# Antibody Fv design against a Sporosarcina DUF503 protein

The target is a DUF503 domain-containing protein from Sporosarcina, possibly a single domain of it.

Target sequence: MIIYAECIFFIPDVHSLKGKRSILKKMTDRVKNEFNVSIAEIDHQDLWQRTTLALVSVASVKAAAEGETKRAIRFLESNPEWEMTDLRLEYY

The site spans several strands, notably the stretch from Glu83 to Tyr92, with an adjoining helix and loops. It mixes hydrophobic side chains with many charged ones.

Starting Fv: VH: QVQLQESGPGLVKPSETLSLTCAVSGYSIRSAGMTGWIRQPPGKGLEWIGSIFALGSTRYNPSLKSRVTISVDTSKNQFSLKLSSVTAADTAVYYCAGPQSLLERSYNWGQGTLVTVSS VL: QSVLTQPPSVSAAPGQKVTISCSGSSSNGGYNFVSWYQQLPGTAPKRLIYDNKKQPSGIPDRFSGSKSGTSATLGITGLQTGDEADYYCGTHDRKRAIVFGGGTKLEIK

Co-folded model of the target and the binder:
């Protein structure tokens, strides 16, 4: 089972690409270290207040892959510095 | 082809709960993560009610938050709105909205359903 | 308080160009992404523009969006009588709510 997720975030109080990248690095490093997922920014790299993150997880059991993906997304949402504005999930 | 279709009672009595369902066809809402409800009082502008992600996170308009519940049922490919303690001010056309395509991030709106609050 | 201000109406002749503005206050503007919606008479709104300037599939190139500071603009060229509609901007404000402008009626003379 492969789960693919795209998350779009709005970052209301950032005023530079450097400020955005600091938030991204903090959050994506935590996801890489704490969850069994791969993560990368895949769109809006040139925008201060917007980012699209992709996550991929694989597991032998559907429930395990969904659980890991859900936990990673809930962790991303827990950051008060940004707001998830869209989510897309694909199941393979 | 993606379609969103609202359904529910067109007439609701004051103080009761307005309850609407949005049926989605053309894609699985399990895959399309954000859906929502918007309303438009007759002759007036658009007002966002709230949104829900397929995994259950909700966001509500602060002016309505105490009265609104939005839920998703991925097995039925539906999401729903409940608005409690309605008054005549809640009379509006109610639209559901969600992604048209996961690749394009475009949004489809349902055709809308008029809900009248009257005794 | 989050407010998106649009002119109540604009008008132009067929074939001409028109712009519709959407201005936010400092509490909700400047850095937000903006969407634009067309509502033809008696129909549901349709998204024309998202992320300030991006078009969904199936939207003619004569619809364009831009944003500078706290102001966003919808541009429509080659106006047709079928473009007569209400146009709304929408965005997220800093209080994490979705807000719409009051709408602009486009009249084709």
């Amino acid at each position: 089972m492969i789960i693919y997720a795209e998350c779009i975030f709005f970052i209301p109080d950032v005023h530079s690409l450097k400020g955005k990248r600091s938030i991204l690095k903090k959050m994506t490093d935590r996801v890489k270290n704490e969850f069994n997922v791969s993560i990368a920014e895949i769109d809006h790299q040139d925008l201060w207040q917007r980012t699209t993150l992709a996550l991929v997880s694989v597991a032998s059991v559907k429930a395990a892959a969904e659980g890991e993906t859900k936990r990673a997304i809930r962790f991303l949402e827990s950051n008060p510095e940004w707001e998830m504005t869209d989510l897309r999930l694909e199941y393979y | 082809q993606v379609q969103l279709q609202e359904s529910g009672p067109g007439l609701v009595k004051p103080s009761e709960t307005l309850s609407l369902t949005c049926a989605v066809s053309g894609y699985s809402i399990r895959s399309a993560g954000m859906t929502g409800w918007i309303r438009q009082p007759p002759g007036k502008g658009l007002e966002w009610i709230g949104s829900i992600f397929a995994l259950g996170s909700t966001r509500y308009n602060p002016s309505l938050k105490s009265r609104v519940t939005i839920s998703v049922d991925t097995s039925k490919n539906q999401f729903s709105l409940k608005l409690s303690s309605v008054t005549a001010a809640d009379t509006a056309v109610y639209y559901c909205a969600g992604p048209q395509s996961l690749l394009e991030r475009s949004y489809n709106w349902g055709q809308g359903t008029l809900v009248t609050v009257s005794s | 308080q989050s407010v998106l201000t649009q002119p109540p109406s604009v008008s132009a002749a067929p074939g001409q160009k028109v712009t519709i503005s959407c201005s936010g206050s400092s509490s909700n503007g400047g850095y937000n992404f903006v969407s634009w919606y067309q509502q033809l008479p008696g129909t549901a709104p349709k998204r024309l523009i998202y992320d300030n300037k991006k078009q969904p599939s199936g939207i003619p190139d004569r619809f364009s969006g831009s944003k500078s500071g706290t102001s966003a603009t919808l541009g429509i060229t080659g106006l047709q009588t079928g473009d007569e509609a209400d146009y709304y901007c929408g965005t997220h404000d800093r209080k994490r709510a979705i807000v719409f402008g009051g709408g602009t009626k486009l009249e084709i003379k």

Binder residues are marked heavy or light, and all others belong to the target. Numbering runs sequentially along each chain, without an antibody scheme. All structures and binding effects are computed, so they are plausible estimates rather than measurements. Each design is built on the best so far, called the reference, and compared with it.

## 1. Light H92S/R96G

Against the target, the light H92S/R96G form is predicted to perform on a par with the reference. Light His92 gives up its packing on Thr85, and light Arg96 its contact with Glu83 and hydrogen bond to the Pro80 backbone. Light Arg94 gains contact with Phe10, perhaps compensating. The starting Fv remains the reference.

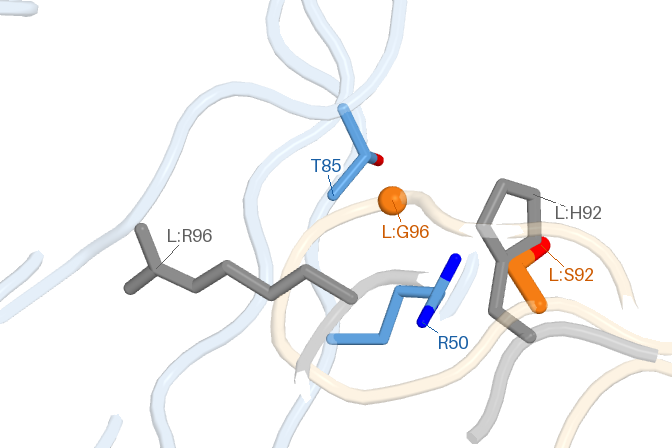
Light H92S/R96G near Arg50 and Thr85, with the old binder laid onto the new pose, old side chains gray, new ones orange and target residues blue. These views use one predicted model apiece and draw its polar contacts as dashes; the discussion ignores those that don't recur across predictions.

## 2. Heavy R59F/R105N

For the heavy R59F/R105N variant, predicted binding is worse, and the Fv cannot be placed reliably. In the reference, heavy Arg59 forms a salt bridge with Glu83, and heavy Arg105 with Glu6 and Asp86. Removing both charges probably leaves these acids without partners. The pair is dropped.

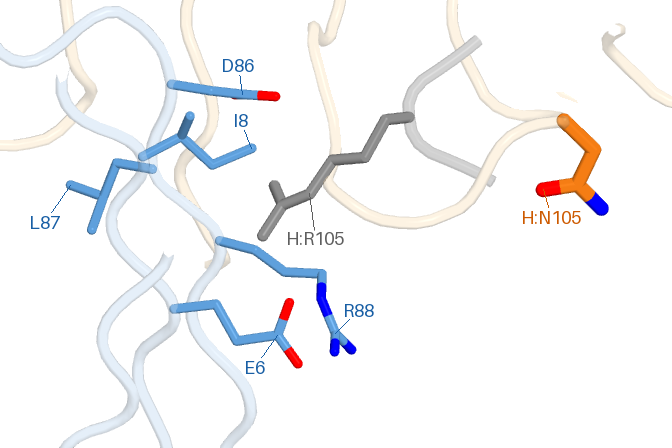
Heavy R105N laid onto the earlier pose, near Glu6, Ile8 and Asp86.

## 3. Heavy L102V/light Y31F

Modelled affinity following heavy L102V/light Y31F turns out essentially unchanged. Heavy Val102 retains the leucine's packing and backbone hydrogen bond with Arg88 and adds Glu90. Light Tyr31 only grazes Phe10 and Gln49, so little seems lost when the phenylalanine makes no lasting contact. The reference stands.

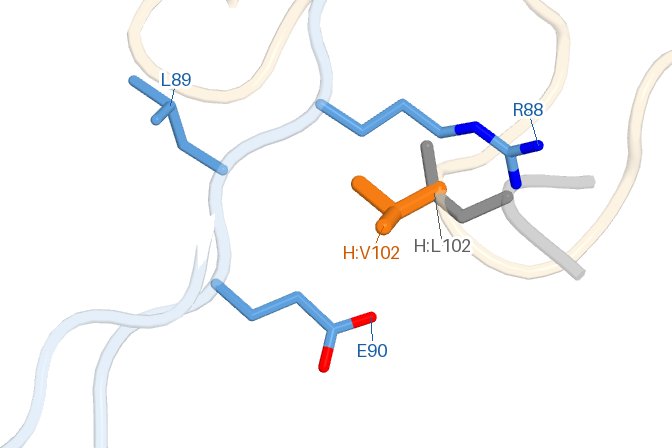
Heavy L102V beside Arg88, Leu89 and Glu90.

## 4. Light R96G

What light R96G does on its own is boost predicted binding. The glycine gives up the hydrogen bond to Pro80 and merely brushes Glu83, so the contacts do not explain the gain. Comparison with design 1 suggests that light H92S cancels the benefit there. This design becomes the reference.

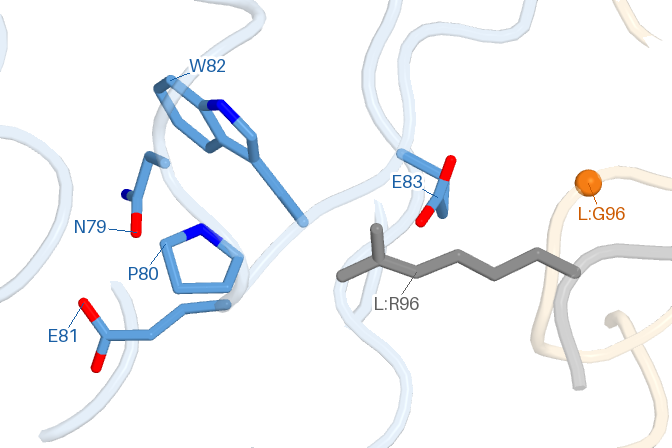
Light R96G beside the stretch from Asn79 to Glu83.

## 5. Heavy L55F

The binder is changed by heavy L55F, and what follows is a predicted enhancement of binding. In CDR-H2, the leucine lies against Lys70 and Ile73 of the helix and Leu87 and Leu89 of the strand. Phenylalanine keeps the helix contacts, including a backbone hydrogen bond to Arg74, while losing those on the strand. Its broad ring may fit the helix's nonpolar surface better. The substitution is carried forward.

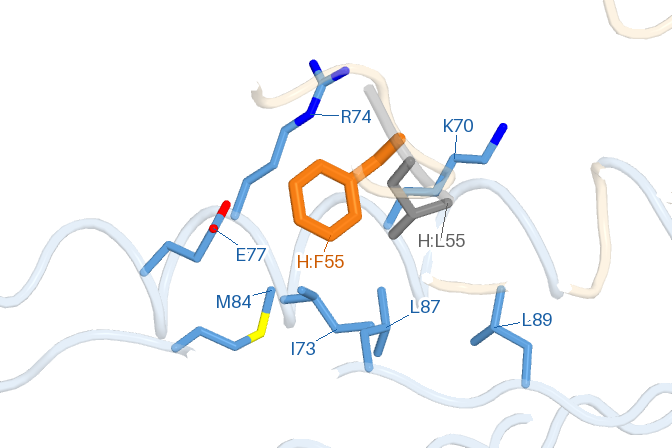
Heavy L55F among Lys70, Ile73, Arg74, Leu87 and Leu89.

## 6. Light G29V

Of note, light G29V greatly weakens predicted affinity, leaving no dependable pose. Light Gly29, in CDR-L1, sits just within reach of Phe10 and Gln49. A branched side chain may crowd the loop or forbid a backbone shape that glycine allows. The glycine stays.

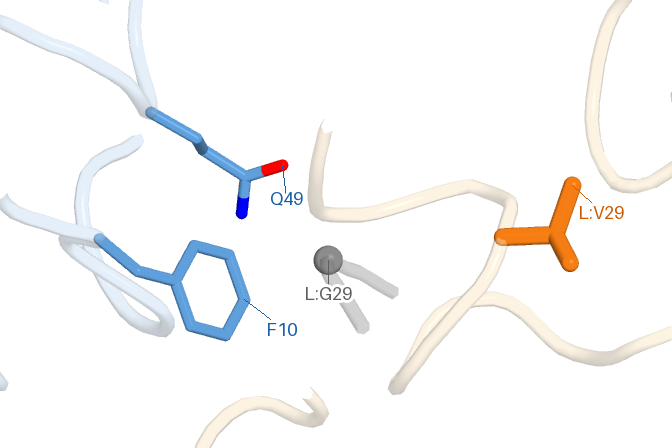
Light G29V laid onto the earlier pose, near Phe10 and Gln49.

## 7. Heavy R30I/G33E

Against the target, the heavy R30I/G33E form is expected to perform worse than the reference. Heavy Ile30 loses the arginine's salt bridge to Glu66, while heavy Glu33 only skims Leu87, Arg88 and Leu89. A carboxylate beside two leucines could be costly, but the two effects cannot be separated. Neither substitution is kept.

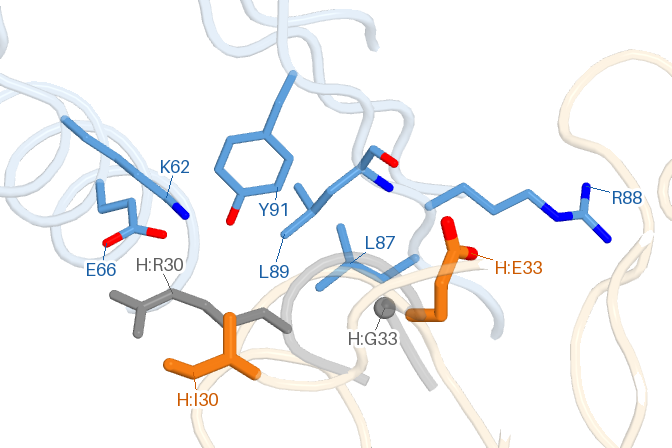
Heavy R30I/G33E near Lys62, Glu66, Leu87, Arg88 and Leu89.

## 8. Heavy M34E/F55Y

For the heavy M34E/F55Y variant, computed binding is far worse, and the pose is uncertain. In the reference, heavy Met34 lightly touches Thr85, Asp86 and Leu87, and heavy Phe55 rests on the helix. The glutamate may repel Asp86, and the tyrosine hydroxyl may suit the nonpolar contact poorly. Both are discarded.

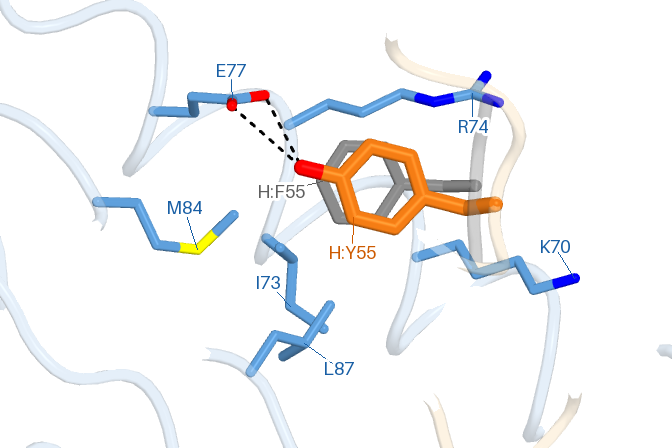
Heavy F55Y near Lys70, Ile73, Arg74 and Glu77.

## 9. Heavy F53V/light F33Q

Predicted affinity following heavy F53V/light F33Q turns out lower. Heavy Phe53 covers Met84, Asp86 and Leu87, whereas valine scarcely reaches Leu87, and nearby heavy Ser57 loses its hydrogen bond to Glu77. Light Gln33 still lies against Arg50 and adds a hydrogen bond to it, but light Asn32 loses its bond to Gln49. Reduced strand coverage is a plausible cause, though it is not isolated. Both phenylalanines stay.

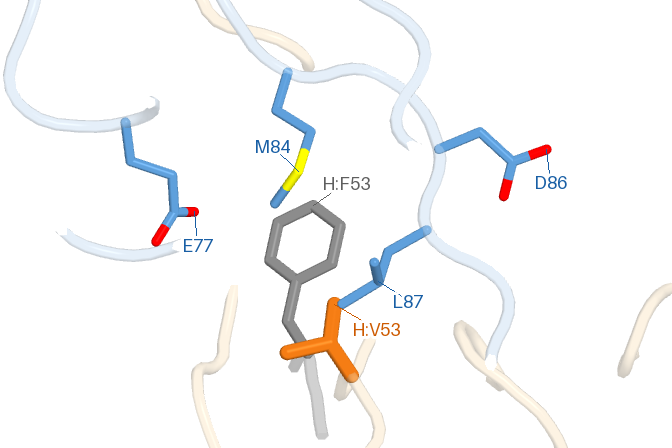
Heavy F53V facing Glu77, Met84, Asp86 and Leu87.

## 10. Heavy R59K/S101G

What heavy R59K/S101G does is boost modelled binding. Heavy Arg59 bridges Glu77 and Glu83, while lysine pairs with Glu83 alone. Heavy position 101 only grazes Arg88 before and after, and heavy Leu102 loses packing on Glu6 and Arg88. These losses do not account for the gain, although glycine may let CDR-H3 relax. Both substitutions enter the reference.

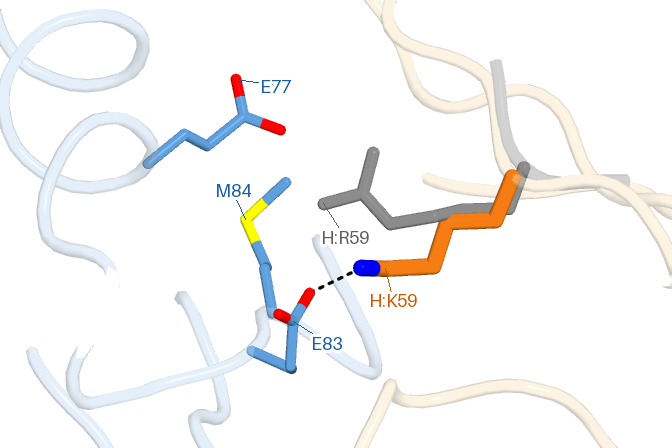
Heavy R59K beside Glu77, Glu83 and Met84.

## 11. Heavy P99Y/light G96R

The binder is changed by heavy P99Y/light G96R, and the predicted result is impaired binding. Heavy Tyr99 trades the proline's contact with Arg88 for packing and a hydrogen bond at Asp86. The restored light Arg96 finds no stable partner. Undoing design 4 may explain the decline, as may losing the proline's constraint on CDR-H3. The pair is set aside.

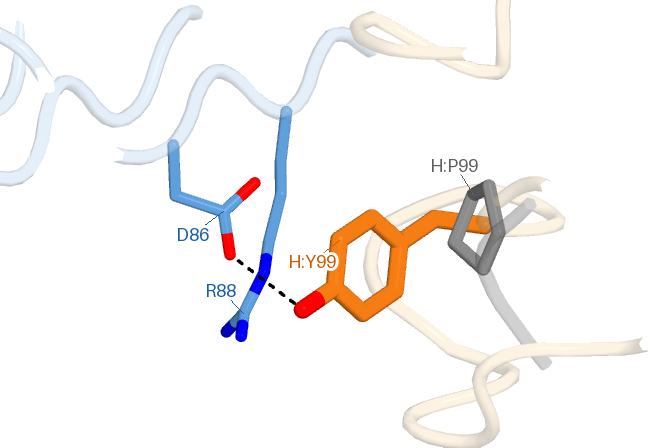
Heavy P99Y beside Asp86 and Arg88.

## 12. Heavy R30S/light Y31F

Of note, heavy R30S/light Y31F improves predicted affinity. Heavy Arg30 pairs with Glu66 and bonds through its backbone to Tyr91, but also sits near positively charged Lys62. Serine only brushes Leu89 and Tyr91, and relief of repulsion may outweigh the lost bonds. Light position 31 has no persistent contact in either form, though an indirect contribution is possible. Both substitutions are carried forward.

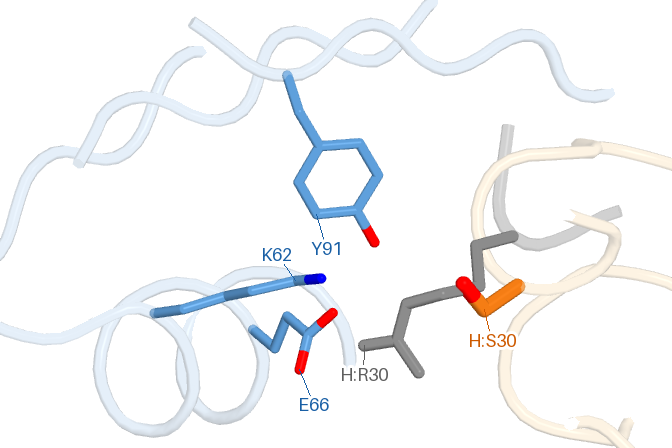
Heavy R30S near Lys62, Glu66 and Tyr91.

## 13. Heavy L102V/light Q55R

Against the target, the heavy L102V/light Q55R form is computed to perform about as well as the reference. Heavy Val102 settles against Glu90, which the leucine hardly reaches, while heavy Ser31 loses its packing on Tyr91. Light position 55 engages the target in neither form. The reference stands.

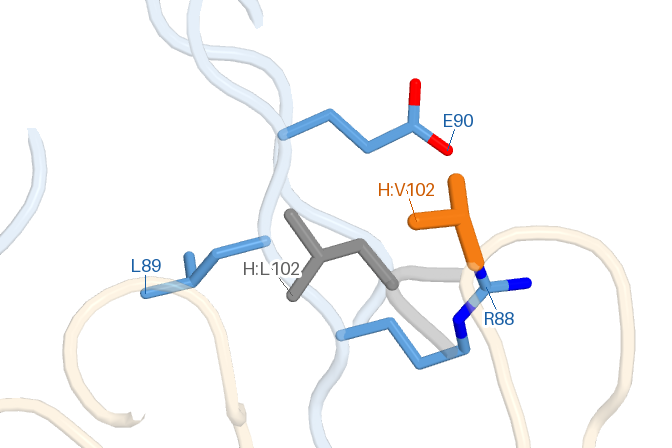
Heavy L102V near Arg88, Leu89 and Glu90.

## 14. Heavy F53W

For the heavy F53W variant, the interface is predicted to bind worse. Tryptophan covers the same stretch as phenylalanine, Met84 to Leu87. Elsewhere some contacts form, but heavy Ser31, heavy Met34 and heavy Leu103 lose packing on Tyr91, Asp86 and Tyr4 respectively. The larger ring may shift how the Fv sits. Phenylalanine is retained.

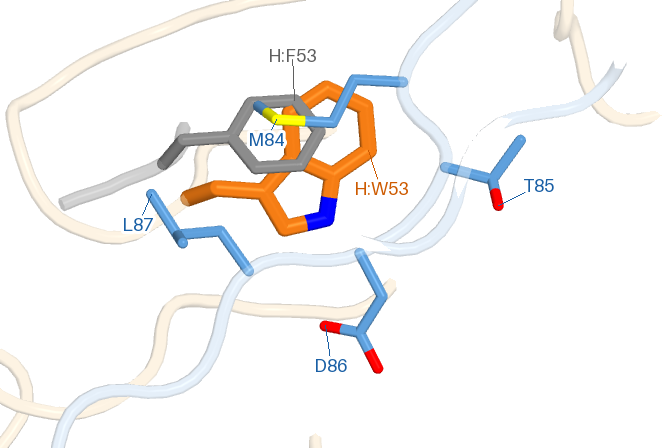
Heavy F53W over Met84, Thr85, Asp86 and Leu87.

## 15. Heavy L102V

Computed affinity following heavy L102V alone turns out about the same. As in design 13, a marginal contact with Glu90 becomes firmer, and heavy Ser31 slips off Tyr91. This CDR-H3 position appears to accept either aliphatic residue, and leucine stays.

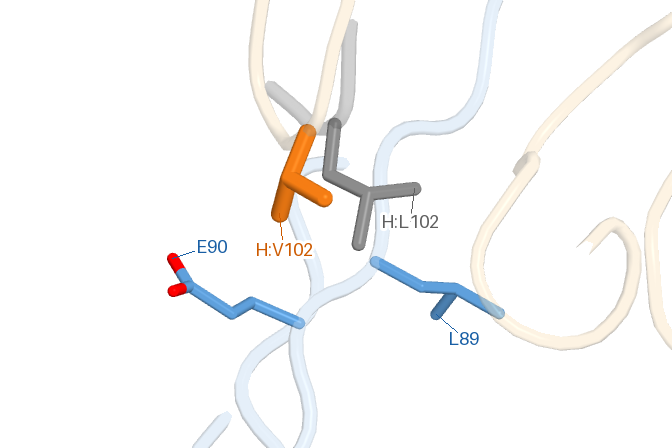
Heavy L102V beside Leu89 and Glu90.

## 16. Heavy F55Y

What heavy F55Y does by itself is reduce predicted binding. In this reference, the phenylalanine contacts Thr69, Lys70, Ile73 and Leu89. Tyrosine keeps only Lys70 and Ile73 and loses the backbone hydrogen bond to Arg74, suggesting that the hydroxyl displaces the ring. The steeper decline in design 8 hints at a further cost from heavy M34E, although the backgrounds differ. Tyrosine is not adopted.

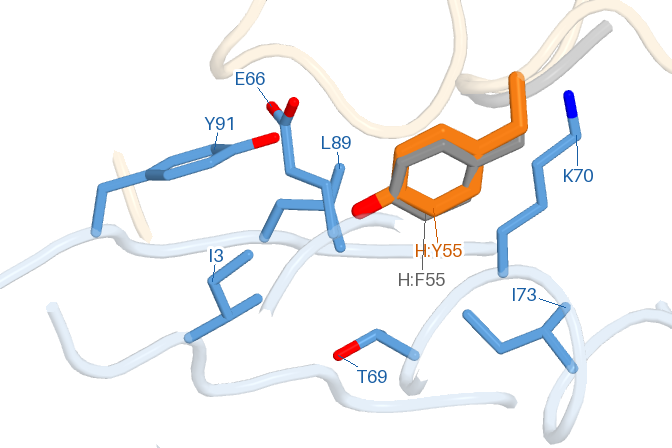
Heavy F55Y among Thr69, Lys70, Ile73 and Leu89.

## 17. Heavy F55N

The binder is changed by heavy F55N, and an impairment of modelled binding follows. Asparagine hydrogen-bonds to Glu77 and touches Leu87, but forfeits the ring's packing on the helix and Leu89. A small polar group apparently cannot replace that hydrophobic surface. The reference is unchanged.

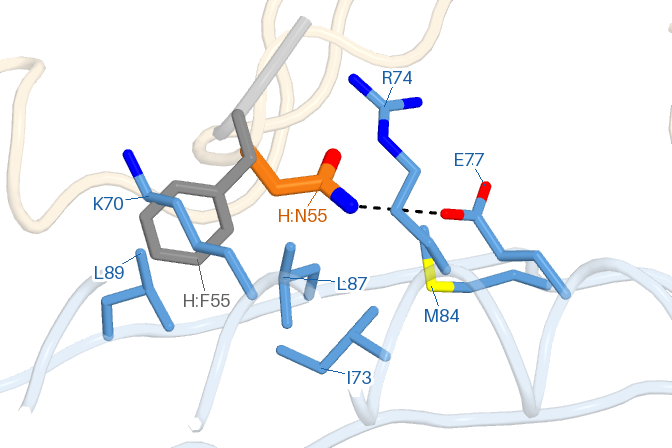
Heavy F55N near Lys70, Ile73, Glu77 and Leu87.

## 18. Heavy S31H

Of note, heavy S31H leaves predicted affinity much as it is. Histidine preserves the serine's contact with Tyr91 and adds a hydrogen bond to Lys62. Losses in CDR-H3 may offset this: heavy Leu103 comes away from Tyr4 and Glu90, and heavy Glu104 loses its backbone bond to Arg88. Serine stays.

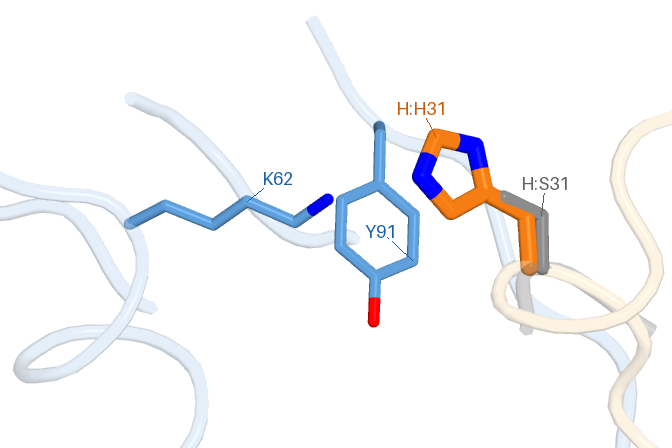
Heavy S31H beside Lys62 and Tyr91.

## What the target wants from a binder

Design 12 is the best overall, with a confidently modelled interface and far better predicted binding than the starting Fv. It carries heavy R30S/L55F/R59K/S101G and light Y31F/R96G.

Final Fv: VH: QVQLQESGPGLVKPSETLSLTCAVSGYSISSAGMTGWIRQPPGKGLEWIGSIFAFGSTKYNPSLKSRVTISVDTSKNQFSLKLSSVTAADTAVYYCAGPQGLLERSYNWGQGTLVTVSS VL: QSVLTQPPSVSAAPGQKVTISCSGSSSNGGFNFVSWYQQLPGTAPKRLIYDNKKQPSGIPDRFSGSKSGTSATLGITGLQTGDEADYYCGTHDRKGAIVFGGGTKLEIK

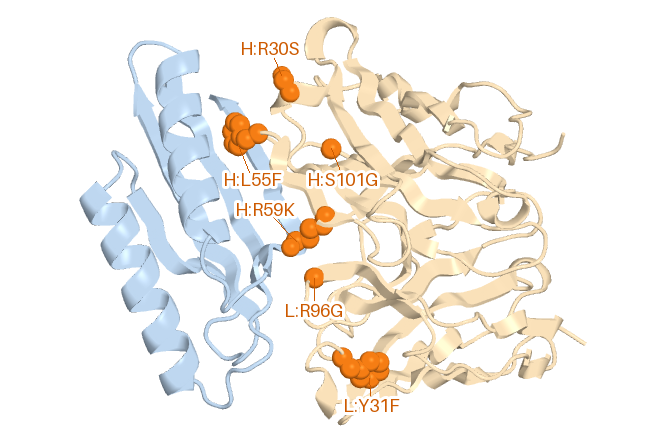
The whole final complex, with the target pale blue, the binder pale orange and side chains that differ from the start as orange spheres.

The predictions favor a hydrophobic core in CDR-H2, with heavy Phe53 across Met84 to Leu87 and heavy Phe55 between the helix and Leu89. Phenylalanine outperforms tryptophan at the former position, and leucine, tyrosine and asparagine at the latter. Heavy Leu103 adds packing around Tyr4 and Leu89, and light Phe33 around Phe10 and Arg50.

Around this core, the favored model pairs opposite charges: heavy Lys59 with Glu83, heavy Arg105 with Glu6, light Arg94 with Asp13, and light Asp51 with Arg50. None of these pairings is tested alone. Glycine is preferred over valine at light 29 and over arginine at light 96, while small residues at heavy 30 and 101 are supported only by paired substitutions. Heavy 31 tolerates histidine, and heavy 102 valine.

The predictions argue against removing both positive charges at heavy 59 and 105 and, less directly, against acidic residues at heavy 33 or 34. They also give little reason to trade the core's hydrophobic fit for an extra hydrogen bond.